# Side-chain changes in an antibody Fv against a YchJ-like protein

The target is the YchJ-like middle NTF2-like domain-containing protein from Chloroflexota.

Target sequence (residues unprefixed): MKLCPCHSGEPYQTCCQPYHNGQPPPTPEALMRSRYAAYALGKVGYVLKTEHPDSPRLKTDVAAFRKDLKWFCEHTEFVGLHILKQATTSLEQATVTFHAVLIQDGRDASFTERSLFEKVNGRWLYVKPVTGRAWGA

Starting Fv (heavy chain H: and light chain L:, each numbered sequentially): VH: EVKLEESGAELVRPGASVTLSCAASGYSFTRYYIHWVKQPPVGGLEWIGTLFPGSGDTAYNQNFKGRATLTADKSSSTAYMELRSLTSEDSAVYYCTRAPLNPMSPSGYNYIDYWGQGTSVTVSS VL: DIQMTQSPSSLSASLGGKVTITCQSSQDVYKQLGWYQHKPGKGPRLLIHYASFLQPDIPSRFSGSGSGRDYSFSISNLEPEDTATYYCLQYFNYPYTFGAGTKLELK

Co-folded model of the target and the binder:
């Protein structure tokens, strides 16, 4: 059994694979982990499908964005993922702060982001990085 | 081996425009963000904005919005910054810089890993 | 915008000594903070990213630490070539913002 690339410690088949196969992730964390695993597996279609439809990258030039995603997946090692903080402000809006441990072309490319997630028609989607203000704990 | 070669010094009149260039070599030009940074004669460094040559996406410091335009030519691996409506406050050294691609963060937040040598712009009457 | 408060503005130190420079951000930058060395007539040089990760070609006498809003940078065993201005940069969010700089002189 291959461990899930999201670094949950679970097998892929019981962690992110159901979400990659079409089941909606039940929580913002599950969505975030499934997107990380999709990056690690080169599943760019899943990354695009789970991004909020109002995203400028989807509205202006999705073909260019897909090319950037493909290149990124091919040149990056997805070494680790740490969930640092989660906060919900409603049943349909949440933030997840995570640290991604990445190596890109032999160099450290790790970063931390506080990400906004919204539930739209029953499905959690990634919206954007949160700028400036802390969300409620 | 990574090089960002900036254009030569500029002497310009108030109200004019200037276009600075930054020729990149030794790396994959379309896979790194280009950031532009201002260093006035007195004071610290100020970020002007960024461009991702692979997609053409830009973001600007509000202090430069409407006056700065960032572009790139992929075939020559050259980035450009146009500054318009120049005043004496624009007299500075301008750096082009790069940062690694990170599509997991749509804003491209990453450290600047290489800087050009700087281009001096002097605005005088 | 995230404000970066860097201190001190200048330092004078002896060869072989140690100096420490600090940056405080107006909000958590989650260690997305770099340290840069700037010598006249050249572009700045990246020393440290992610608060503490030393670049491959930089001597280990340079170090960085910190988290949250409080970050430190140190140079030990000072050498004459360390005379420069040092800046912190937060790259957590746009606009990127720099500390005001610390001018280091040896003697």
């Amino acid at each position: 059994m291959k461990l899930c690339p999201c670094h949950s410690g679970e097998p892929y088949q019981t962690c992110c694979q159901p979400y990659h196969n079409g089941q909606p992730p039940p929580t913002p964390e599950a969505l975030m982990r499934s997107r990380y695993a999709a990056y690690a597996l080169g599943k760019v279609g899943y990354v695009l499908k789970t991004e909020h439809p109002d995203s400028p990258r989807l509205k202006t030039d999705v073909a260019a964005f897909r090319k950037d995603l493909k290149w990124f997946c091919e040149h990056t090692e997805f070494v680790g993922l740490h969930i640092l903080k989660q906060a919900t402000t409603s049943l349909e809006q949440a933030t997840v702060t995570f640290h991604a441990v990445l190596i890109q072309d032999g160099r450290d490319a790790s970063f931390t982001e506080r990400s906004l997630f919204e539930k739209v028609n029953g499905r959690w989607l990634y919206v954007k990085p949160v700028t400036g203000r802390a969300w409620g704990a | 081996e990574v090089k960002l070669e900036e254009s030569g010094a500029e002497l310009v009149r108030p109200g004019a425009s200037v276009t600075l260039s930054c020729a990149a070599s030794g790396y994959s030009f379309t896979r790194y963000y280009i950031h532009w940074v201002k260093q006035p004669p007195v004071g610290g460094l100020e970020w002007i904005g960024t461009l991702f040559p692979g997609s053409g996406d830009t973001a600007y410091n509000q202090n430069f919005k409407g006056r700065a335009t960032l572009t790139a030519d992929k075939s020559s691996s050259t980035a450009y910054m146009e500054l318009r409506s120049l005043t004496s406050e624009d007299s500075a050294v301008y750096y082009c810089t790069r940062a690694p691609l990170n599509p997991m963060s749509p804003s491209g937040y990453n450290y600047i890993d290489y800087w050009g040598q700087g281009t001096s712009v002097t605005v005088s009457s | 915008d995230i404000q970066m408060t860097q201190s001190p503005s200048s330092l004078s130190a002896s060869l072989g000594g140690k100096v420490t420079i600090t940056c405080q951000s107006s909000q958590d930058v989650y260690k997305q903070l770099g340290w840069y060395q700037h010598k006249p007539g050249k572009g700045p040089r990246l020393l440290i990213h992610y608060a503490s990760f030393l670049q491959p070609d930089i001597p280990s006498r340079f170090s960085g630490s910190g988290s949250g809003r409080d970050y430190s940078f140190s140079i030990s065993n000072l050498e004459p070539e360390d005379t420069a201005t040092y800046y912190c940069l937060q790259y957590f969010n746009y606009p990127y913002t720099f500390g005001a700089g610390t001018k280091l002189e040896l003697k």

All complexes are modeled, so every structure and binding outcome is a prediction rather than a measurement.

## Round 1

Aspartate in place of H:Thr58, with leucine in place of L:Phe53, is predicted to improve on the starting affinity, and the variant becomes the incumbent. Position H:58 makes no stable contact in either form, while L:Leu53 lies against Asp108 as the phenylalanine did. These contacts do not explain the gain.

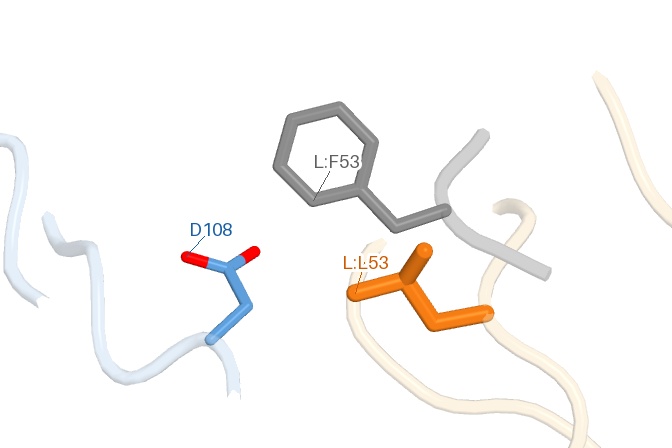
Leucine in place of L:Phe53 beside Asp108, with the old side chain gray, the new one orange and target residues blue. The close-ups each come from a single predicted structure, whose polar contacts are dashed; a bond that most other predictions lack is treated as absent in the text.

## Round 2

Proline in place of H:Arg31 is predicted to be strongly affinity-reducing and is discarded. This CDR-H1 arginine forms a salt bridge with Asp68 and rests against Trp71, whereas the variant cannot be placed reliably on the target. Proline offers neither the charge nor the reach, and may also distort the loop.

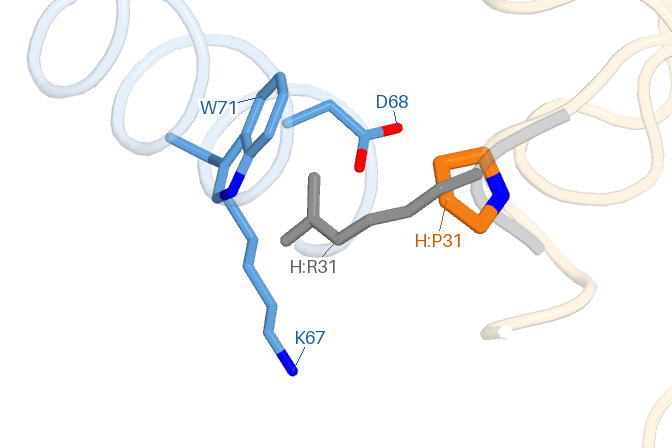
Proline in place of H:Arg31 near Lys67, Asp68 and Trp71, with the variant superposed on the earlier pose.

## Round 3

With the incumbent as the baseline, threonine in place of L:Tyr94 raises predicted affinity and is retained. The CDR-L3 tyrosine grazes Thr131, Gly132 and Arg133, the threonine only Thr131. The Fv shifts, bringing CDR-H2 against Pro56 and Lys59 while giving up contacts with Trp71 and Pro129. The benefit may come from this repositioning.

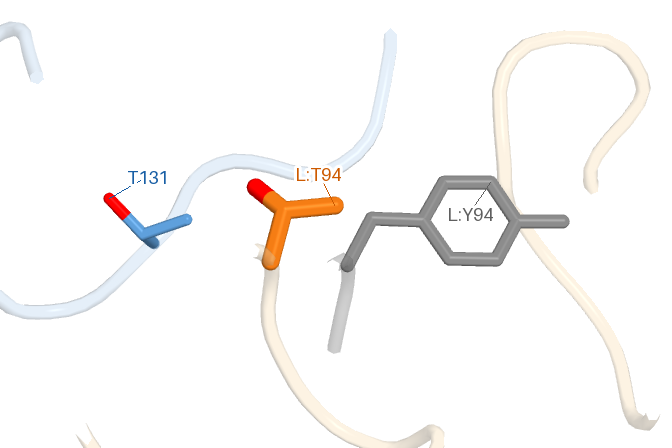
Threonine in place of L:Tyr94, beside Thr131.

## Round 4

In terms of predicted binding, leucine in place of H:Pro103 with alanine in place of H:Pro106 is an improvement, and both are carried forward. In CDR-H3, H:Leu103 keeps the backbone hydrogen bonds to Tyr39 and Arg57 and extends its packing from Phe72 to Phe65, Asp68 and Leu69, a largely hydrophobic helical surface. H:Ala106 leaves Pro56 and Arg57 for Tyr126 and Lys128, gaining a backbone hydrogen bond to Tyr126.

The pose shifts again: the recent CDR-H2 contacts disappear, H:Arg31 regains Trp71, and H:Leu101 meets Trp71 and Phe72. Either change could be responsible.

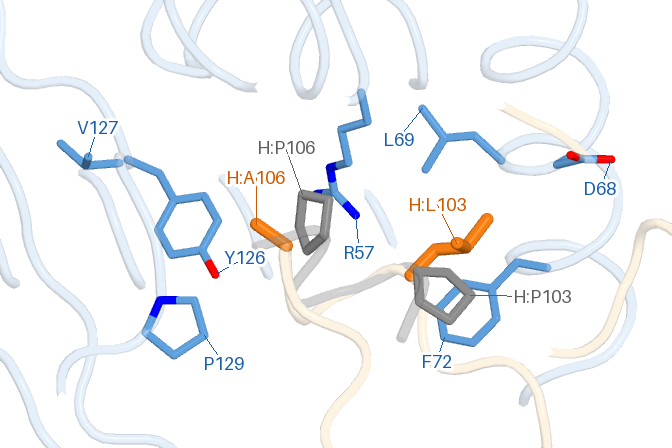
Leucine and alanine in place of H:Pro103 and H:Pro106, with Arg57, Leu69, Phe72 and Tyr126 among the surrounding residues.

## Round 5

When isoleucine in place of H:Leu103 and alanine in place of L:Gln32 are introduced, predicted binding weakens, and the incumbent stands. Isoleucine keeps the same packing partners but loses the backbone bond to Tyr39. Alanine forfeits the glutamine's packing against Phe111 and Thr112 and its hydrogen bond to the Thr112 backbone. Both losses plausibly contribute.

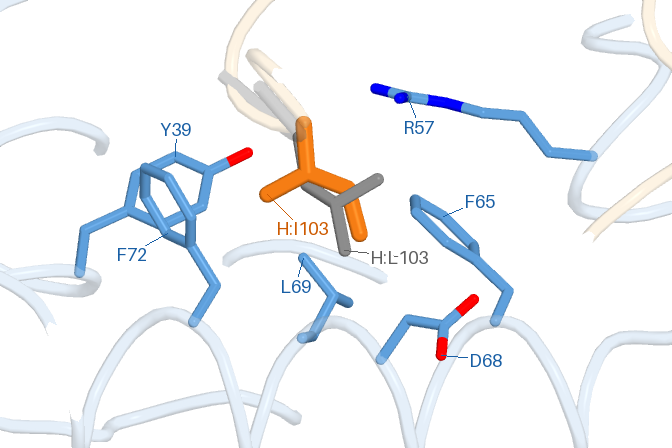
Isoleucine in place of H:Leu103, among Tyr39, Arg57, Phe65, Asp68, Leu69 and Phe72.

## Round 6

The variant with asparagine in place of H:Gly56 is predicted to engage the target about as strongly as the incumbent, and is not adopted. Neither residue at this CDR-H2 position has a lasting target contact.

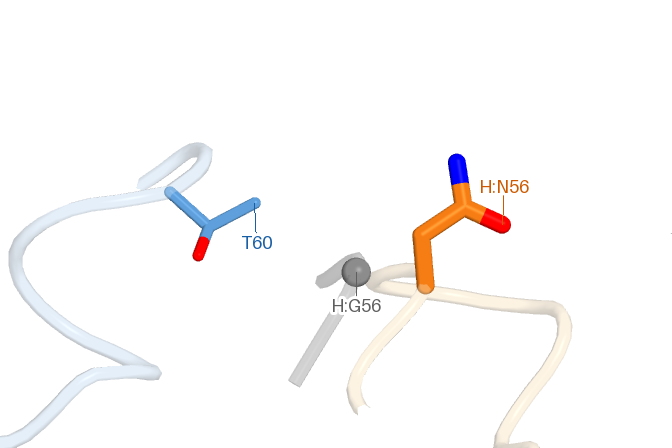
Asparagine in place of H:Gly56, shown with Thr60.

## Round 7

Arginine in place of H:Pro100 yields a large predicted improvement and gives the new incumbent. The proline has no stable partner, whereas the long, polar arginine hydrogen-bonds to both the side chain and backbone of Gln104 and lies against Arg107. Although some packing is lost elsewhere, H:Asn110 and H:Tyr111 gain bonds to the backbones of Ala109 and Asp108. The arginine probably helps secure CDR-H3 along this target loop.

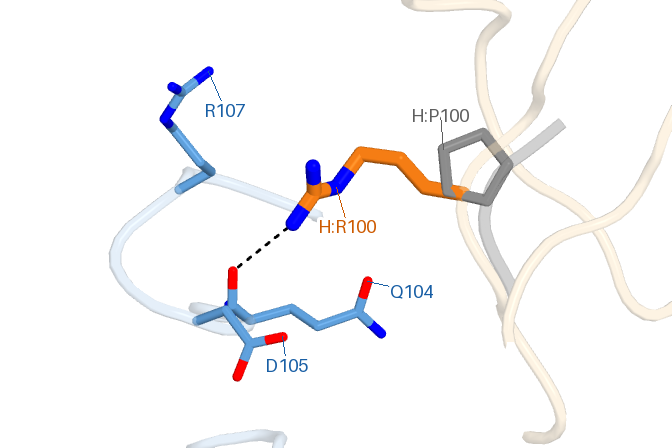
Arginine in place of H:Pro100, beside Gln104, Asp105 and Arg107.

## Round 8

Valine in place of H:Phe52, histidine in place of H:Ala59 and tyrosine in place of H:Asn102 are together predicted to be strongly affinity-reducing, and none is kept. The first two lose marginal contacts with Asp68 and Arg133, respectively, while the tyrosine adds Phe72 to its contact with Phe111. Elsewhere, the H:Asp57 salt bridge to Arg133 and the H:Arg100 bond to the Gln104 backbone disappear. Lost polar contacts may outweigh the added aromatic packing.

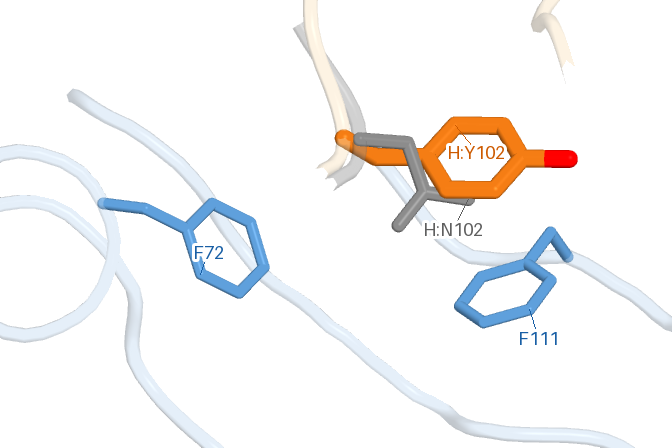
Tyrosine in place of H:Asn102, beside Phe72 and Phe111.

## Round 9

Relative to the incumbent, glycine in place of H:Arg31, proline in place of H:Arg100 and phenylalanine in place of H:Leu101 sharply lower predicted affinity and are discarded. Both arginines' contacts vanish. The leucine packs against Trp71 and Phe72 and makes a backbone bond to Gln104, but phenylalanine merely brushes Arg57. Restoring the proline undoes round 7, so it likely accounts for part of the decline.

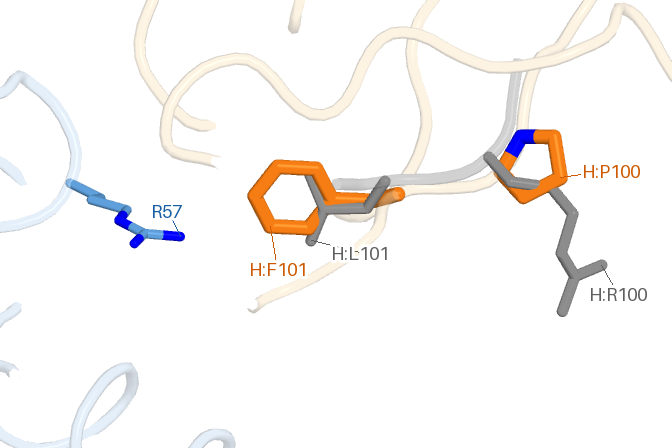
Phenylalanine and proline in place of H:Leu101 and H:Arg100, shown with Arg57 and the old binder superposed on the new pose.

## Round 10

For predicted binding, valine in place of H:Tyr111, histidine in place of L:Tyr50 and tryptophan in place of L:Phe92 amount to a large step backward, so the incumbent remains. Valine loses the bond to the Asp108 backbone. Histidine still touches His99 but gives up Phe111 and the hydrogen bonds to His99 and Thr112. Tryptophan's added packing along Thr112, Glu113 and Arg114 apparently cannot compensate, and the polar links broken in round 8 break again.

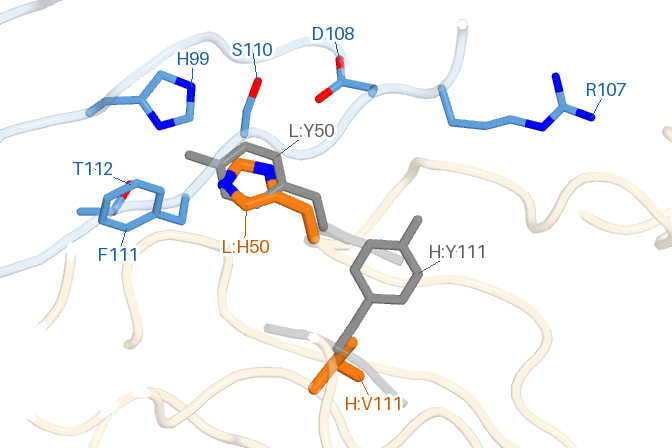
Histidine and valine in place of L:Tyr50 and H:Tyr111, near His99, Asp108, Phe111 and Thr112.

## Round 11

When tyrosine in place of H:Phe52, aspartate in place of L:Asn93 and phenylalanine in place of L:Tyr96 are introduced, predicted binding improves, and all three are retained. The added hydroxyl at H:52 appears to turn a glancing contact with Asp68 into a hydrogen bond with packing. L:Asp93 stays against Thr131, now joined by L:Phe92, and L:96 remains without a steady partner. The new bond is a plausible cause, though it is not tested alone.

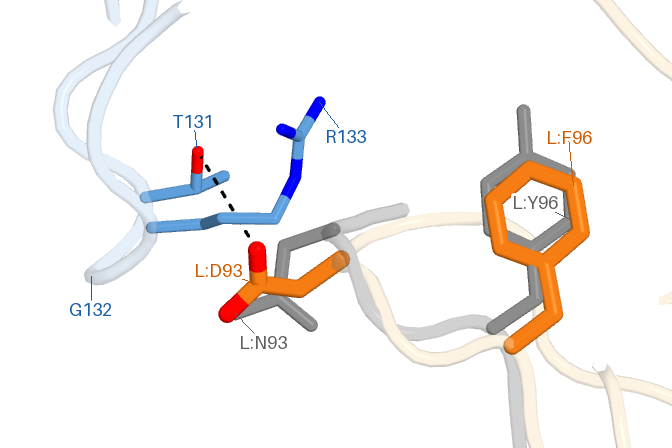
Aspartate and phenylalanine in place of L:Asn93 and L:Tyr96, shown with Thr131, Gly132 and Arg133.

## Round 12

The variant with isoleucine in place of H:Tyr32 and arginine in place of H:Tyr114 is predicted to engage the target less strongly than the incumbent, and is set aside. Only faint contacts with Asp105 and Arg107 are lost directly. H:Arg100 gains a salt bridge to Asp105 but leaves Arg107, while H:Tyr52 and H:Met104 lose packing against Asp68 and Leu102, respectively. The replaced tyrosines may help position the binding loops.

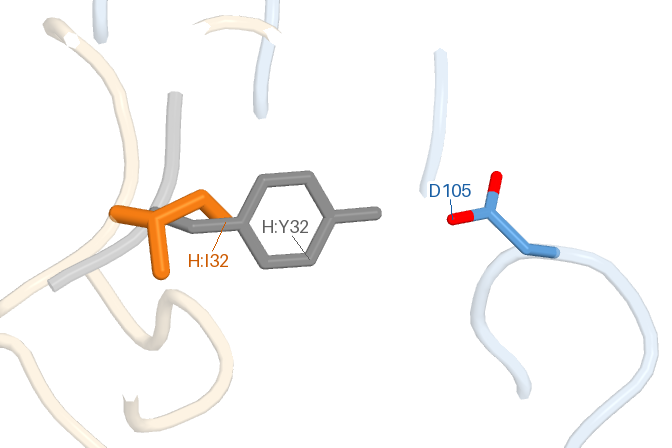
Isoleucine in place of H:Tyr32, near Asp105.

## Round 13

Glutamate in place of H:Leu101 brings a steep predicted decline from the incumbent and is discarded. It keeps the contacts with Trp71, Phe72 and Gln104, but H:Tyr52 loses Asp68 and H:Leu103 loses Phe65. Burying a carboxylate against aromatic rings is probably costly, even where the immediate partners are unchanged.

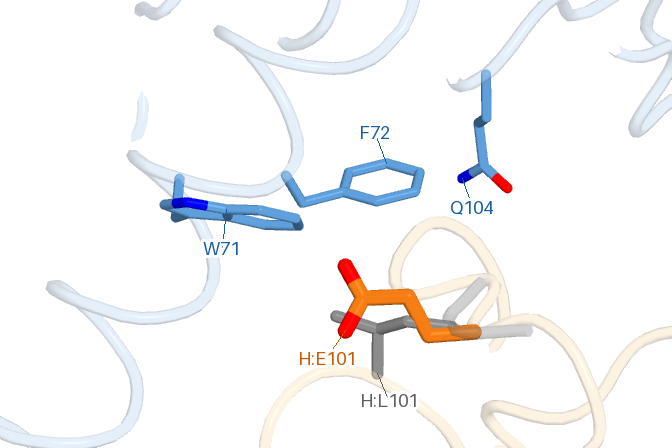
Glutamate in place of H:Leu101, beside Trp71, Phe72 and Gln104.

## Round 14

Tryptophan in place of L:Thr94 is predicted to be affinity-neutral, so threonine stays. The indole packs against Arg133, which threonine only skims, and H:Ala59 also gains contact there. This position evidently tolerates a large ring, which argues against size alone explaining round 3.

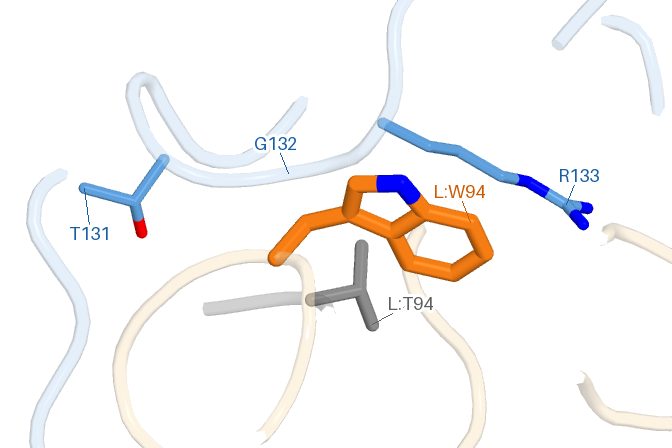
Tryptophan in place of L:Thr94, beside Thr131, Gly132 and Arg133.

## Round 15

Against the incumbent, glycine in place of H:Arg31, proline in place of H:Leu103 and isoleucine in place of L:Asp93 greatly lower predicted affinity and are not kept. Glycine loses Asp68 and Trp71. Proline retains the backbone bonds but no longer reaches Phe65 or Asp68, while isoleucine still touches Thr131. The pose shifts, and L:Tyr50 loses Phe111 and Thr112. A weaker hold on the Phe65–Phe72 helix is a likely contributor.

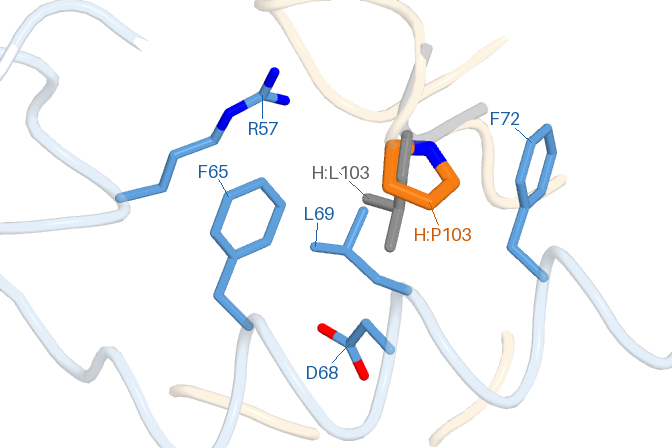
Proline in place of H:Leu103, among Arg57, Phe65, Asp68, Leu69 and Phe72.

## The resulting design and the target's preferences

The best design is that of round 11, which combines the changes from rounds 1, 3, 4, 7 and 11. Its interface is modeled with confidence, and it is predicted to bind far better than the starting Fv.

Final sequence: VH: EVKLEESGAELVRPGASVTLSCAASGYSFTRYYIHWVKQPPVGGLEWIGTLYPGSGDDAYNQNFKGRATLTADKSSSTAYMELRSLTSEDSAVYYCTRARLNLMSASGYNYIDYWGQGTSVTVSS VL: DIQMTQSPSSLSASLGGKVTITCQSSQDVYKQLGWYQHKPGKGPRLLIHYASLLQPDIPSRFSGSGSGRDYSFSISNLEPEDTATYYCLQYFDTPFTFGAGTKLELK

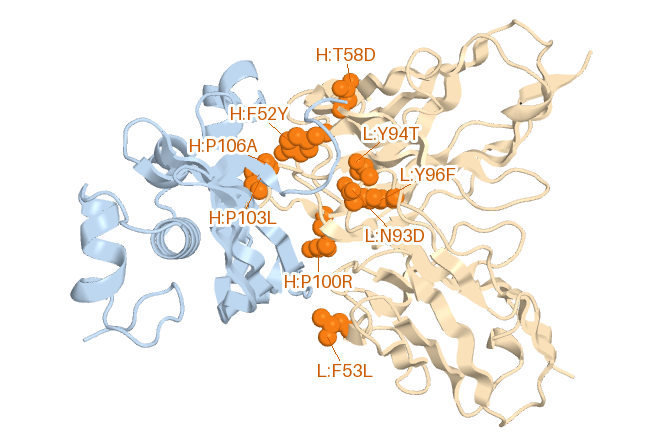
The final complex, with the target pale blue, the binder pale orange and side chains that differ from the start as orange spheres.

The predictions favor a hydrophobic CDR-H3 center, with leucines at H:101 and H:103 covering Phe65, Leu69, Trp71 and Phe72. H:Met104, which is never varied, sits among Tyr36, Tyr39, Phe78, Phe98, Leu102 and Phe111, and the small H:Ala106 accompanies a backbone bond to Tyr126.

Around this center they favor hydrogen-bond donors with sufficient reach. Arginine at H:100, for Gln104, has the clearest individual support, followed by arginine at H:31, for Asp68 and Trp71. Evidence from combined changes supports H:Tyr52 at Asp68, H:Tyr111 at the Asp108 backbone, and L:Gln32 and L:Tyr50 along the strand bearing Phe111 and Thr112.

The predictions disfavor a negative charge at H:101, proline at H:31 or H:100, and combinations that shorten these polar side chains. Extra aromatic packing at H:102, L:92 or L:94 brings no predicted gain in the variants examined.